# Nanobody contacts on RPABC1

A methionine on a β-strand of the target RPABC1, a subunit shared by RNA polymerases I, II and III, sat at the centre of this site, ringed by hydrophobic side chains of the starting nanobody. All structures and binding changes described here came from computation, and none was observed experimentally.

Target sequence: MDDEAETYKLWRIRKTVLQMCHDRGYLVSQDELDQSLEQFKGVFGDKPSEGKPARSQLIVMVAHNDDPTDTLIVQFPDNPKIGVDPIKGFFKKMQGDAKNARIPHSILVVQIGLTPAARELIGELQNKKFSFEVFLESELLINITEHHLVPKHVILTPEEKQELLNR

Starting nanobody: QVQLVETGGGLVQAGGSLRLSCAASGNTSNILLMGWFRQAPGKQRELVAAIQSTGFTVYADSVKGRFTISRDNTKGSVYLQMNSLKPEDTAVYYCAAFGFDSSGYLQEYWGRGTQVTVSS

Predicted complex (target, then binder):
């Protein structure tokens, strides 16, 4: 994929992520929501083959409108296929083992997918107090401004976990 | 590998101003996002403001228009200008930095915090 096409794709993916965060009630600046392709190029570059941008630079951090303790970070790994090691890192930081879940919600945007071991580990995270979600790039190329598209991943609160266990 | 030290806290009357500074040392070239969080006694830590290496900023709704975050990329320092302070801004303020290590894991670094007390 040439740099022009990749730049367009990265812009679309990040724009979709920001809209999704906004739709979930997170504070996203209007400048970021309405960022044009040309503005994206000016900030991040248009030569992804040269690391302009590196995917990791697309990072997003937002806080919820109603609850500033509800902080969400969105990450874009540079590796096309994500193995178990990056997921273990997130897992440790989201558990008390990393001395506090200071960022309670994480989204990981992956290019191609997860290894089977990484997939199994993410399943274990769904039984924890903190949320950890994974999206494929292809899932995020859909225009979510129509407000109908919701990821299938489940975010468990303590109340939702208790409800699930009561079944 | 990265150490963060906050300064600039203290006691101030409501309506006053403070400027917090966060000095970063170590290998700061890999830091993609820096920010300020605060924690009042008996409450959970909450985001106050963050700034990306690109210059994009985010603010908690309760501080918009009153607080301004800025970053000196050459020094790896971040600043929080706090104006029109209110008693509810009383908290320990923590500097945080986020970046990827060589293995592709997100690393988070936290300072020890600086106390801000706003009297009525």
């Amino acid at each position: 994929m040439d740099d022009e096409a990749e730049t367009y794709k990265l812009w679309r993916i990040r724009k979709t992520v920001l809209q999704m965060c906004h739709d979930r009630g997170y504070l996203v600046s209007q400048d970021e929501l309405d960022q044009s392709l040309e503005q994206f190029k000016g900030v991040f570059g248009d030569k992804p083959s040269e690391g302009k941008p590196a995917r990791s630079q697309l990072i997003v951090m937002v806080a919820h409108n109603d609850d500033p303790t509800d902080t969400l970070i969105v990450q874009f790994p540079d590796n096309p296929k994500i193995g178990v090691d990056p997921i273990k890192g997130f897992f440790k930081k989201m558990q008390g083992d990393a001395k506090n879940a200071r960022i309670p919600h994480s989204i990981l945007v992956v290019q191609i997918g997860l290894t089977p071991a990484a997939r199994e580990l993410i399943g274990e995270l769904q039984n924890k107090k903190f949320s950890f979600e994974v999206f494929l790039e292809s899932e995020l190329l859909i225009n979510i401004t129509e407000h109908h598209l919701v990821p299938k991943h489940v975010i468990l609160t303590p109340e939702e976990k208790q409800e699930l266990l009561n079944r | 590998q990265v150490q963060l030290v906050e300064t600039g806290g203290g006691l101030v009357q409501a309506g006053g101003s403070l400027r917090l500074s966060c000095a970063a040392s170590g290998n700061t070239s890999n830091i993609l996002l820096m920010g300020w969080f605060r924690q009042a006694p008996g409450k959970q830590r909450e985001l106050v403001a963050a700034i990306q290496s690109t210059g994009f900023t985010v603010y908690a709704d309760s501080v918009k228009g009153r607080f301004t975050i800025s970053r000196d990329n050459t020094k790896g320092s971040v600043y929080l200008q706090m104006n029109s302070l209110k008693p509810e801004d009383t908290a320990v303020y923590y500097c945080a930095a986020f970046g990827f290590d060589s293995s592709g894991y997100l690393q988070e670094y936290w300072g020890r915090g600086t106390q801000v007390t706003v009297s009525s």

Numbering runs sequentially along each chain, not by an antibody scheme. Each design was compared with the parent sequence, meaning the best one up to that point. Substituted residues always belong to the nanobody.

## CDR3 and the hydrophobic centre

The first design had aspartate in place of Tyr105, which lay against target Asp85 and Pro86, and alanine in place of Glu108, which touched target Lys93. It was predicted to bind more weakly. Both new residues only grazed the target, and the tyrosine's hydrogen bond to the Asp85 backbone disappeared. A small acid was probably a poor substitute for a ring beside proline.

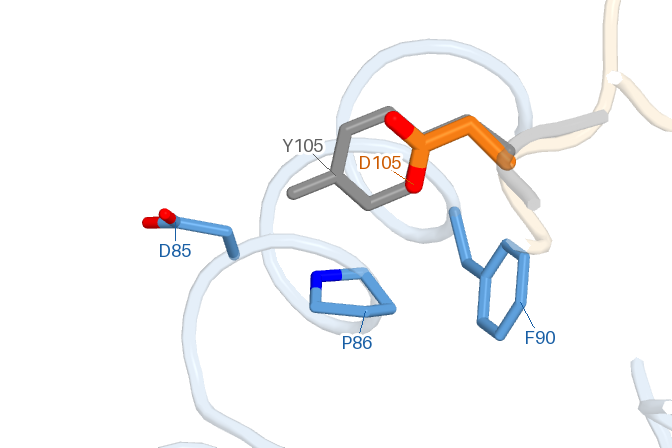
Aspartate in place of Tyr105 near target Asp85, Pro86 and Phe90, with the old side chain gray, the new one orange and target residues blue. Throughout, dashed lines are the polar contacts of just the one model drawn; the text goes by what most predictions agree on, which may be fewer bonds.

Isoleucine in place of Phe98, which covered target Met61 and Ile103, came with leucine in place of Phe100, which met target Ser56 and Gln75. Predicted binding was far weaker, and no reliable complex emerged. The smaller side chains may have left the hydrophobic centre underfilled.

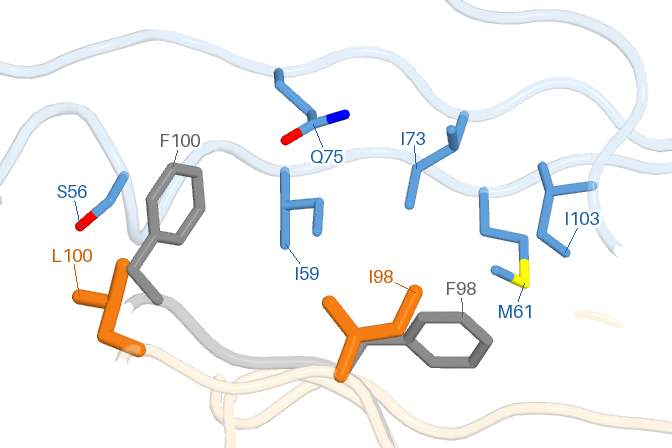
Isoleucine and leucine in place of Phe98 and Phe100, overlaid on the parent's pose near target Met61, Gln75 and Ile103.

Another design put serine in place of Phe100 and tyrosines in place of Leu106 and Glu108, residues that together contacted target Ser56, Gln75 and Lys93. It was predicted to bind much more weakly and had no dependable pose. Removing one ring while adding bulk nearby could have distorted CDR3.

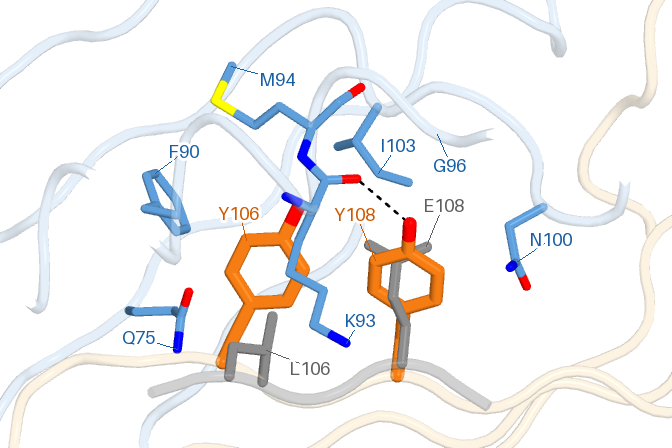
Tyrosines in place of Leu106 and Glu108 near target Gln75, Phe90 and Lys93.

## CDR2 and the flanking loops

Proline in place of Phe56, which rested on target Glu32, Gln35 and Val43, was paired with glycine in place of Ser103, which had no stable contact. The pair was predicted to bind far more weakly. Without a trustworthy pose, neither substitution could be singled out.

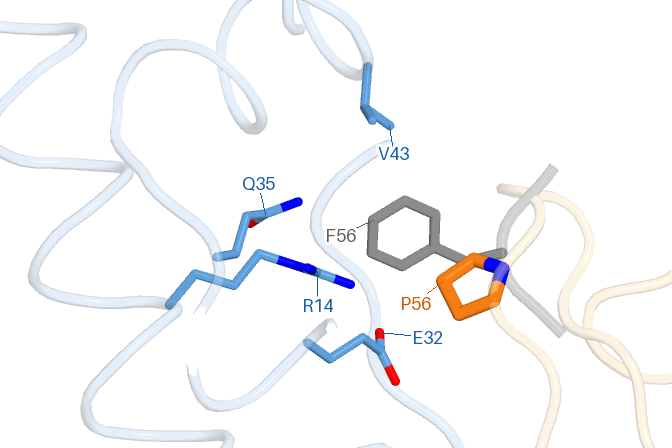
Proline in place of Phe56 near target Glu32, Gln35 and Val43.

Next came alanine in place of Leu32, tryptophan in place of Phe98 and lysine in place of Tyr105. The old residues touched target Ser56 and Gln57, Met61 and Ile103, and Asp85 and Pro86, respectively. Predicted binding fell sharply, leaving the placement uncertain. Disturbing several separate patches at once may have been too much.

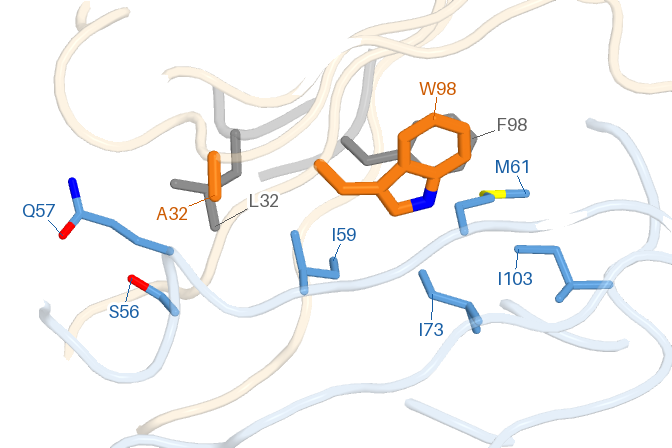
Tryptophan in place of Phe98 and alanine in place of Leu32 near target Ser56, Gln57, Met61 and Ile103.

Asparagine in place of Val58, which only brushed target Leu27, Met61 and Val62, accompanied leucine in place of Ser103 and aspartate in place of Gly104, neither previously in steady contact. This design was predicted to bind more tightly and became the parent sequence. Asn58 hydrogen-bonded to target Glu32 and the Ser29 backbone. Asp104 bonded to target Asn79 and the backbone of that loop, despite the like charge of target Asp78, while Leu103 made little contact. Giving idle positions polar partners plausibly explained the gain.

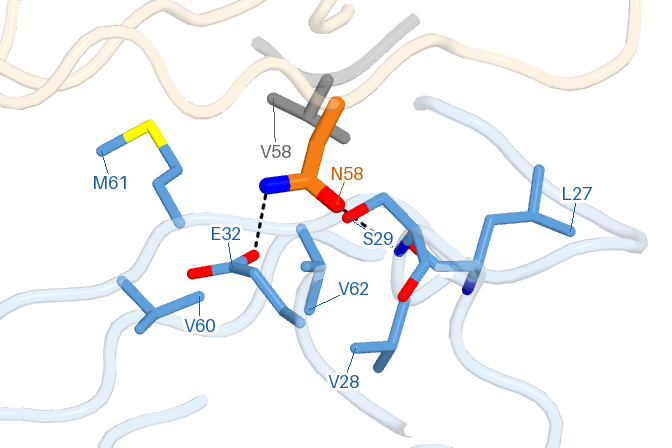
Asparagine in place of Val58 near target Ser29, Glu32 and Val62.

Threonine in place of Gln52 was combined with serine in place of Glu108. In the parent, the glutamine hydrogen-bonded to target Arg14 and Glu32, and the glutamate formed a salt bridge with target Lys93. Tighter binding was predicted, and both substitutions were carried forward. Thr52 merely grazed target Ile59, and Ser108 did the same at Lys93 and Asn100, so the contacts did not explain the improvement.

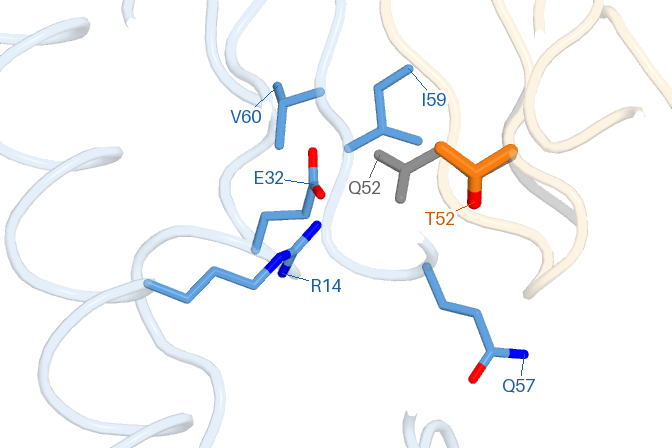
Threonine in place of Gln52 near target Arg14, Glu32 and Ile59.

## Around target Gln75, Val43 and Lys93

One design carried isoleucine in place of Leu32, tyrosine in place of Phe100 and arginine in place of Ser102. The leucine had touched target Ser56 and Gln57, the phenylalanine Ile59 and Gln75, and the serine, faintly, Asn79. Predicted binding was about the same, so the parent stayed. Tyr100 hydrogen-bonded to Gln75, Ile32 reached Ile59, and Arg102 found no steady partner. Asp104 lost some of its contacts, perhaps cancelling any gain.

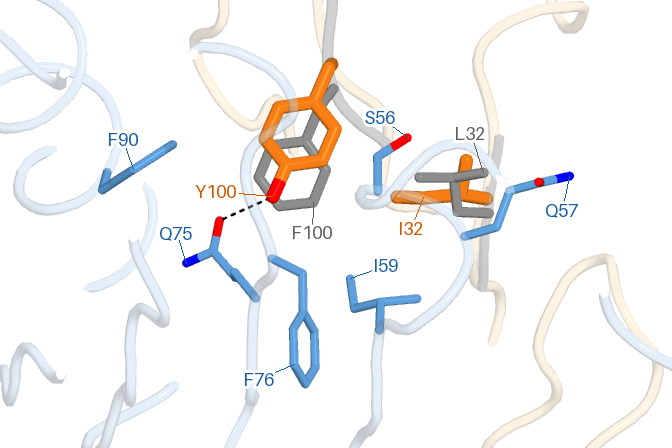
Tyrosine in place of Phe100 and isoleucine in place of Leu32 near target Ser56, Ile59, Gln75 and Phe90.

Tryptophan in place of Phe56, then against target Glu32, Val43 and Phe44, came with aspartates in place of Leu106, against target Phe90 and Lys93, and Ser108, at the fringe of Lys93. The design was predicted to bind more weakly. Trp56 shifted toward the target's Met61 strand, and Asn58 lost its bonds to Ser29 and Glu32. Asp106 gained a salt bridge to Lys93 but left Phe90. The new charge pair apparently could not repay these losses.

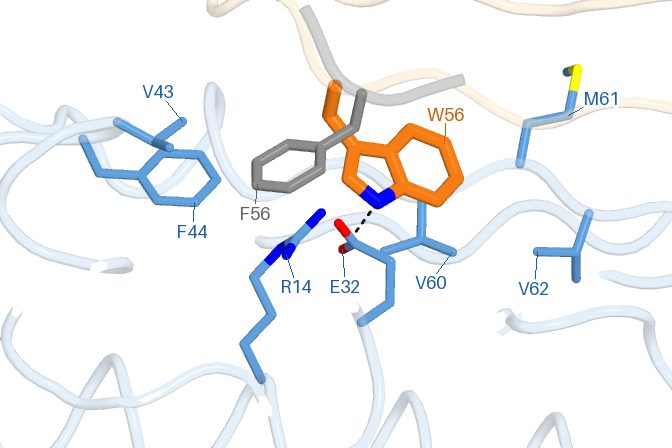
Tryptophan in place of Phe56 near target Glu32, Val60, Met61 and Val62.

Proline in place of Ala50, which skimmed target Met61, was tried with arginine in place of Thr54, which lay against target Val43 and Phe44. Binding was predicted to weaken. Yet Pro50 pressed against Met61, and Arg54 kept the old contacts while hydrogen-bonding to target Gln57. Backbone strain or a charge beside hydrophobic residues might have been responsible, though the contacts showed no loss.

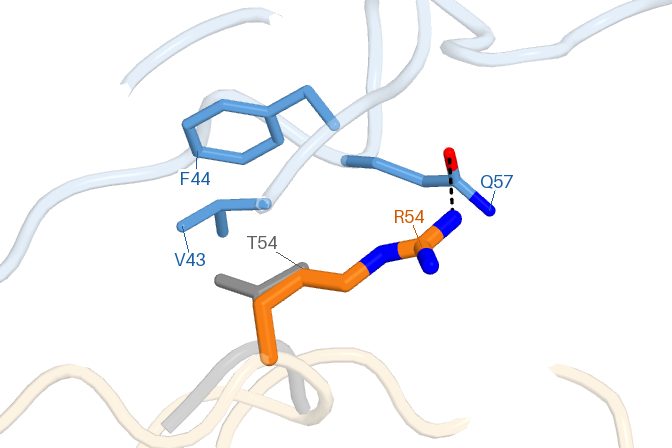
Arginine in place of Thr54 near target Val43, Phe44 and Gln57.

Tyrosine in place of Phe100, the neighbour of target Ile59 and Gln75, returned with alanine in place of Ser108, which lightly touched target Lys93 and Asn100. Predicted binding was essentially unchanged, and neither was kept. Again Tyr100 bonded to Gln75 while Asp104 loosened its hold on the target's Asp78 loop, suggesting a trade between the two positions.

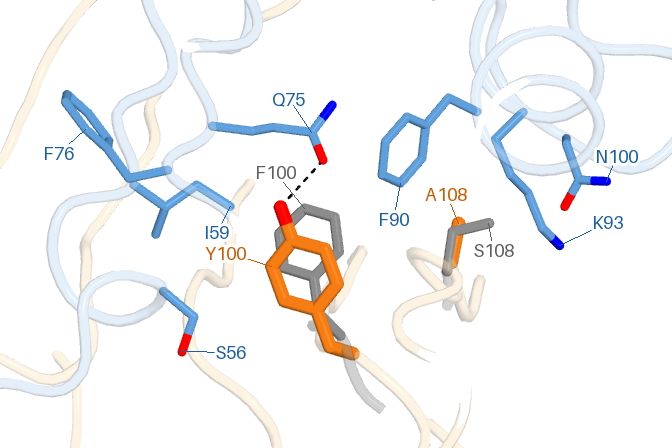
Tyrosine in place of Phe100 and alanine in place of Ser108 near target Gln75, Phe90 and Lys93.

Valine in place of Leu32, beside target Ser56 and Gln57, was joined by lysine in place of Ser108, near target Lys93. Much weaker binding was predicted, with no convincing pose. Lysine could have repelled Lys93, and valine may have been too short.

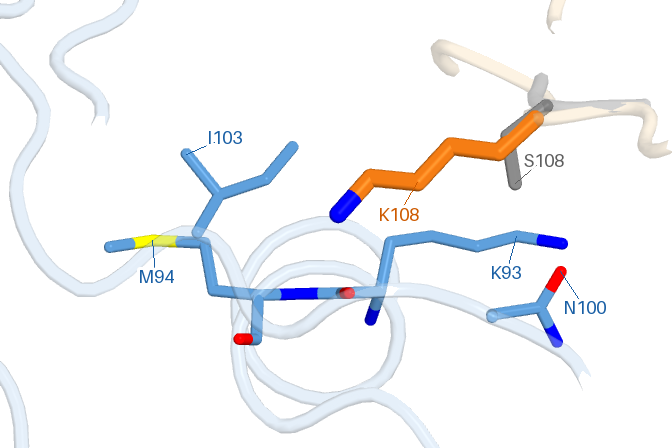
Lysine in place of Ser108, overlaid on the parent's pose near target Lys93 and Asn100.

## Around target Pro86 and Glu32

Isoleucine in place of Tyr59, which hardly reached target Leu27, came with glutamate in place of Tyr105, which rested on target Asp85 and Pro86. This design was predicted to bind far more weakly. Both new residues made only glancing contact, and Asn58 lost its hydrogen bonds. Glutamate probably covered Pro86 poorly, while isoleucine may have unsettled the adjacent Asn58.

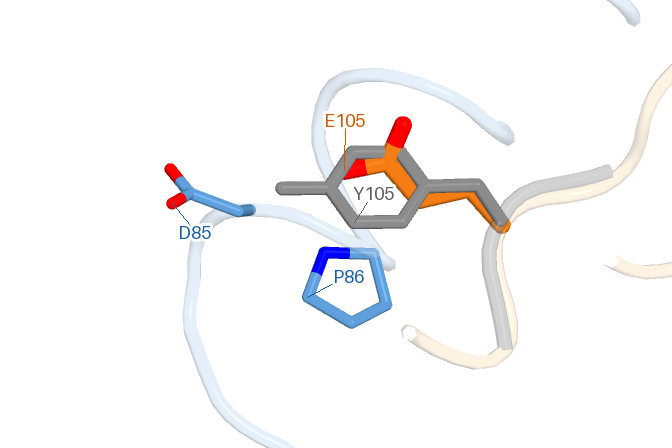
Glutamate in place of Tyr105 near target Asp85 and Pro86.

Tryptophan in place of Phe56, arginine in place of Asp104 and tyrosine in place of Leu106 altered the contacts with target Val43, Asn79 and Phe90, respectively. The prediction was for far weaker binding, without a credible complex. Arginine might have complemented target Asp78, but it presumably could not reproduce the aspartate's hydrogen bonds, and the larger rings may have added crowding.

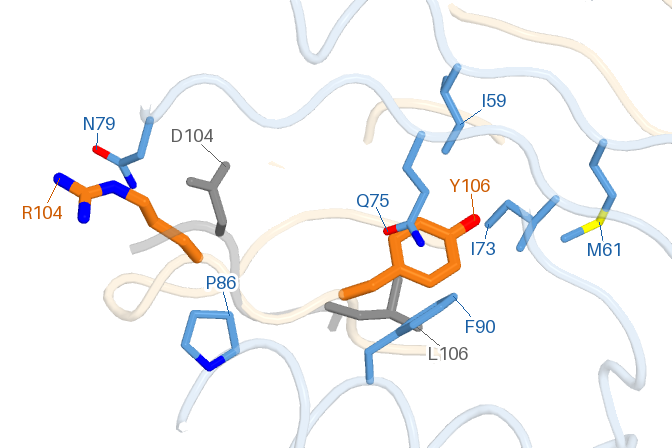
Arginine in place of Asp104 and tyrosine in place of Leu106, overlaid on the parent's pose near target Asn79, Pro86 and Phe90.

Proline in place of Phe56, which touched target Glu32, Val43 and Phe44, was now paired with methionine in place of Phe100, which touched target Ile59 and Gln75. The design was predicted to bind more tightly and became the parent sequence. Pro56 retained Glu32 and Val43, Met100 lay along Gln75 and Pro77, and the nanobody's Leu32 and Thr52 settled against Ile59. Slimmer side chains may have allowed closer seating. The earlier result with proline thus seemed to reflect its glycine companion or that different parent.

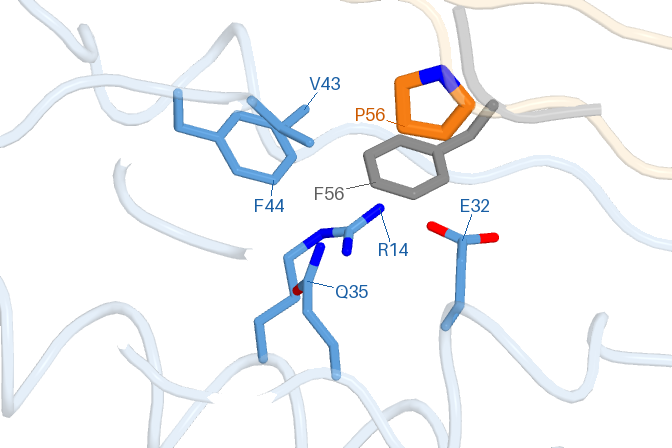
Proline in place of Phe56 near target Glu32, Val43 and Phe44.

Asparagine in place of Phe98, over target Met61 and Ile103, accompanied phenylalanine in place of Tyr105, on target Asp85 and Pro86. Predicted binding weakened greatly, and no pose was reliable. A small polar residue in the hydrophobic centre was the likelier cause, although the missing tyrosine hydroxyl could also have mattered.

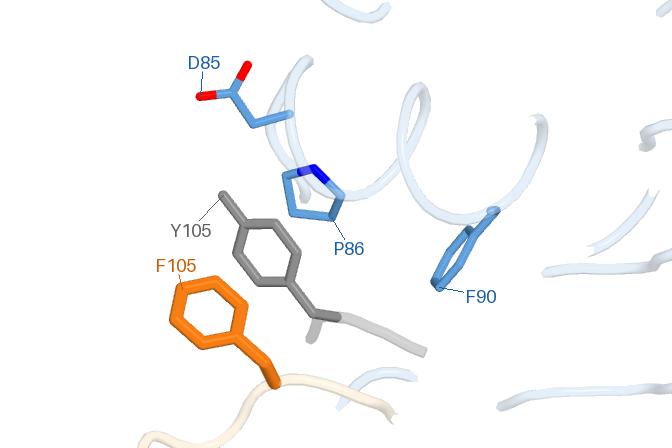
Phenylalanine in place of Tyr105, overlaid on the parent's pose near target Asp85, Pro86 and Phe90.

Arginine in place of Tyr105, again at target Asp85 and Pro86, came with asparagine in place of Ser108, at the edge of target Lys93 and Asn100. It was predicted to bind much more weakly and could not be placed with confidence. A charge complementary to Asp85 seemingly did not replace the tyrosine's fit.

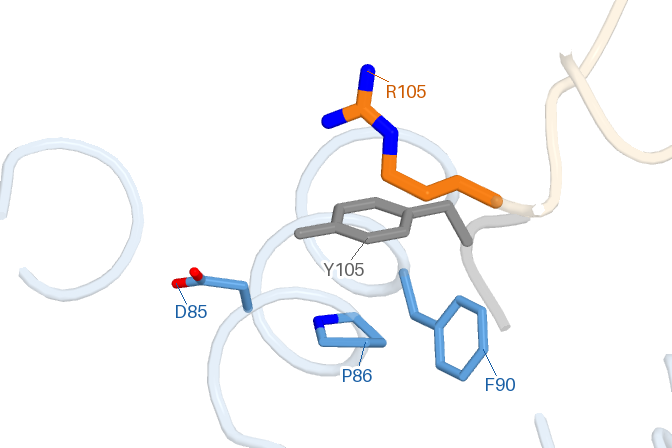
Arginine in place of Tyr105, overlaid on the parent's pose near target Asp85, Pro86 and Phe90.

## The interface as a whole

The best design carried Thr52, Pro56, Asn58, Met100, Leu103, Asp104 and Ser108. It had a confidently modelled interface and was predicted to bind far more tightly than the starting nanobody.

Best sequence: QVQLVETGGGLVQAGGSLRLSCAASGNTSNILLMGWFRQAPGKQRELVAAITSTGPTNYADSVKGRFTISRDNTKGSVYLQMNSLKPEDTAVYYCAAFGMDSLDYLQSYWGRGTQVTVSS

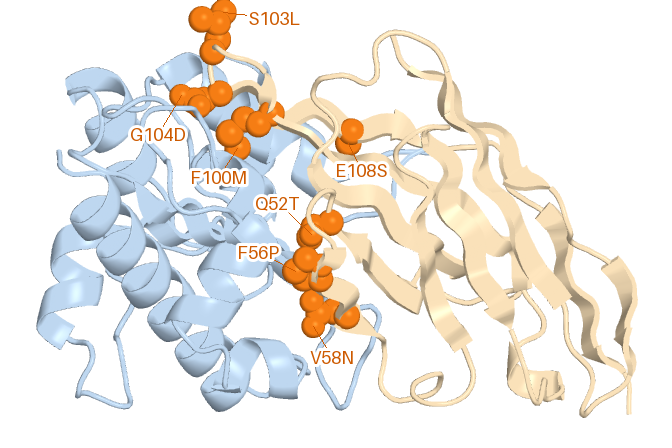
The final complex, with the target pale blue, the nanobody pale orange and side chains that differ from the start as orange spheres.

Substitutions always came in groups, so single-position preferences remained inferences. The predictions favored hydrophobic cover for target Met61 from the nanobody's Leu33, Phe37, Leu47 and Phe98, with Tyr105 against target Pro86 and Leu106 against target Phe90. Around that core, they favored short hydrogen-bonding side chains: Asn58 for target Ser29 and Glu32, and Asp104 for the target's Asn79 loop. Compact residues suited nanobody positions 52, 56 and 108, and methionine suited position 100 alongside Pro56.

The predictions argued against replacing Phe98 or Tyr105, placing tryptophan at 56 or tyrosine at 106, shortening Leu32, and giving up hydrophobic contact or backbone hydrogen bonds merely to pair charges.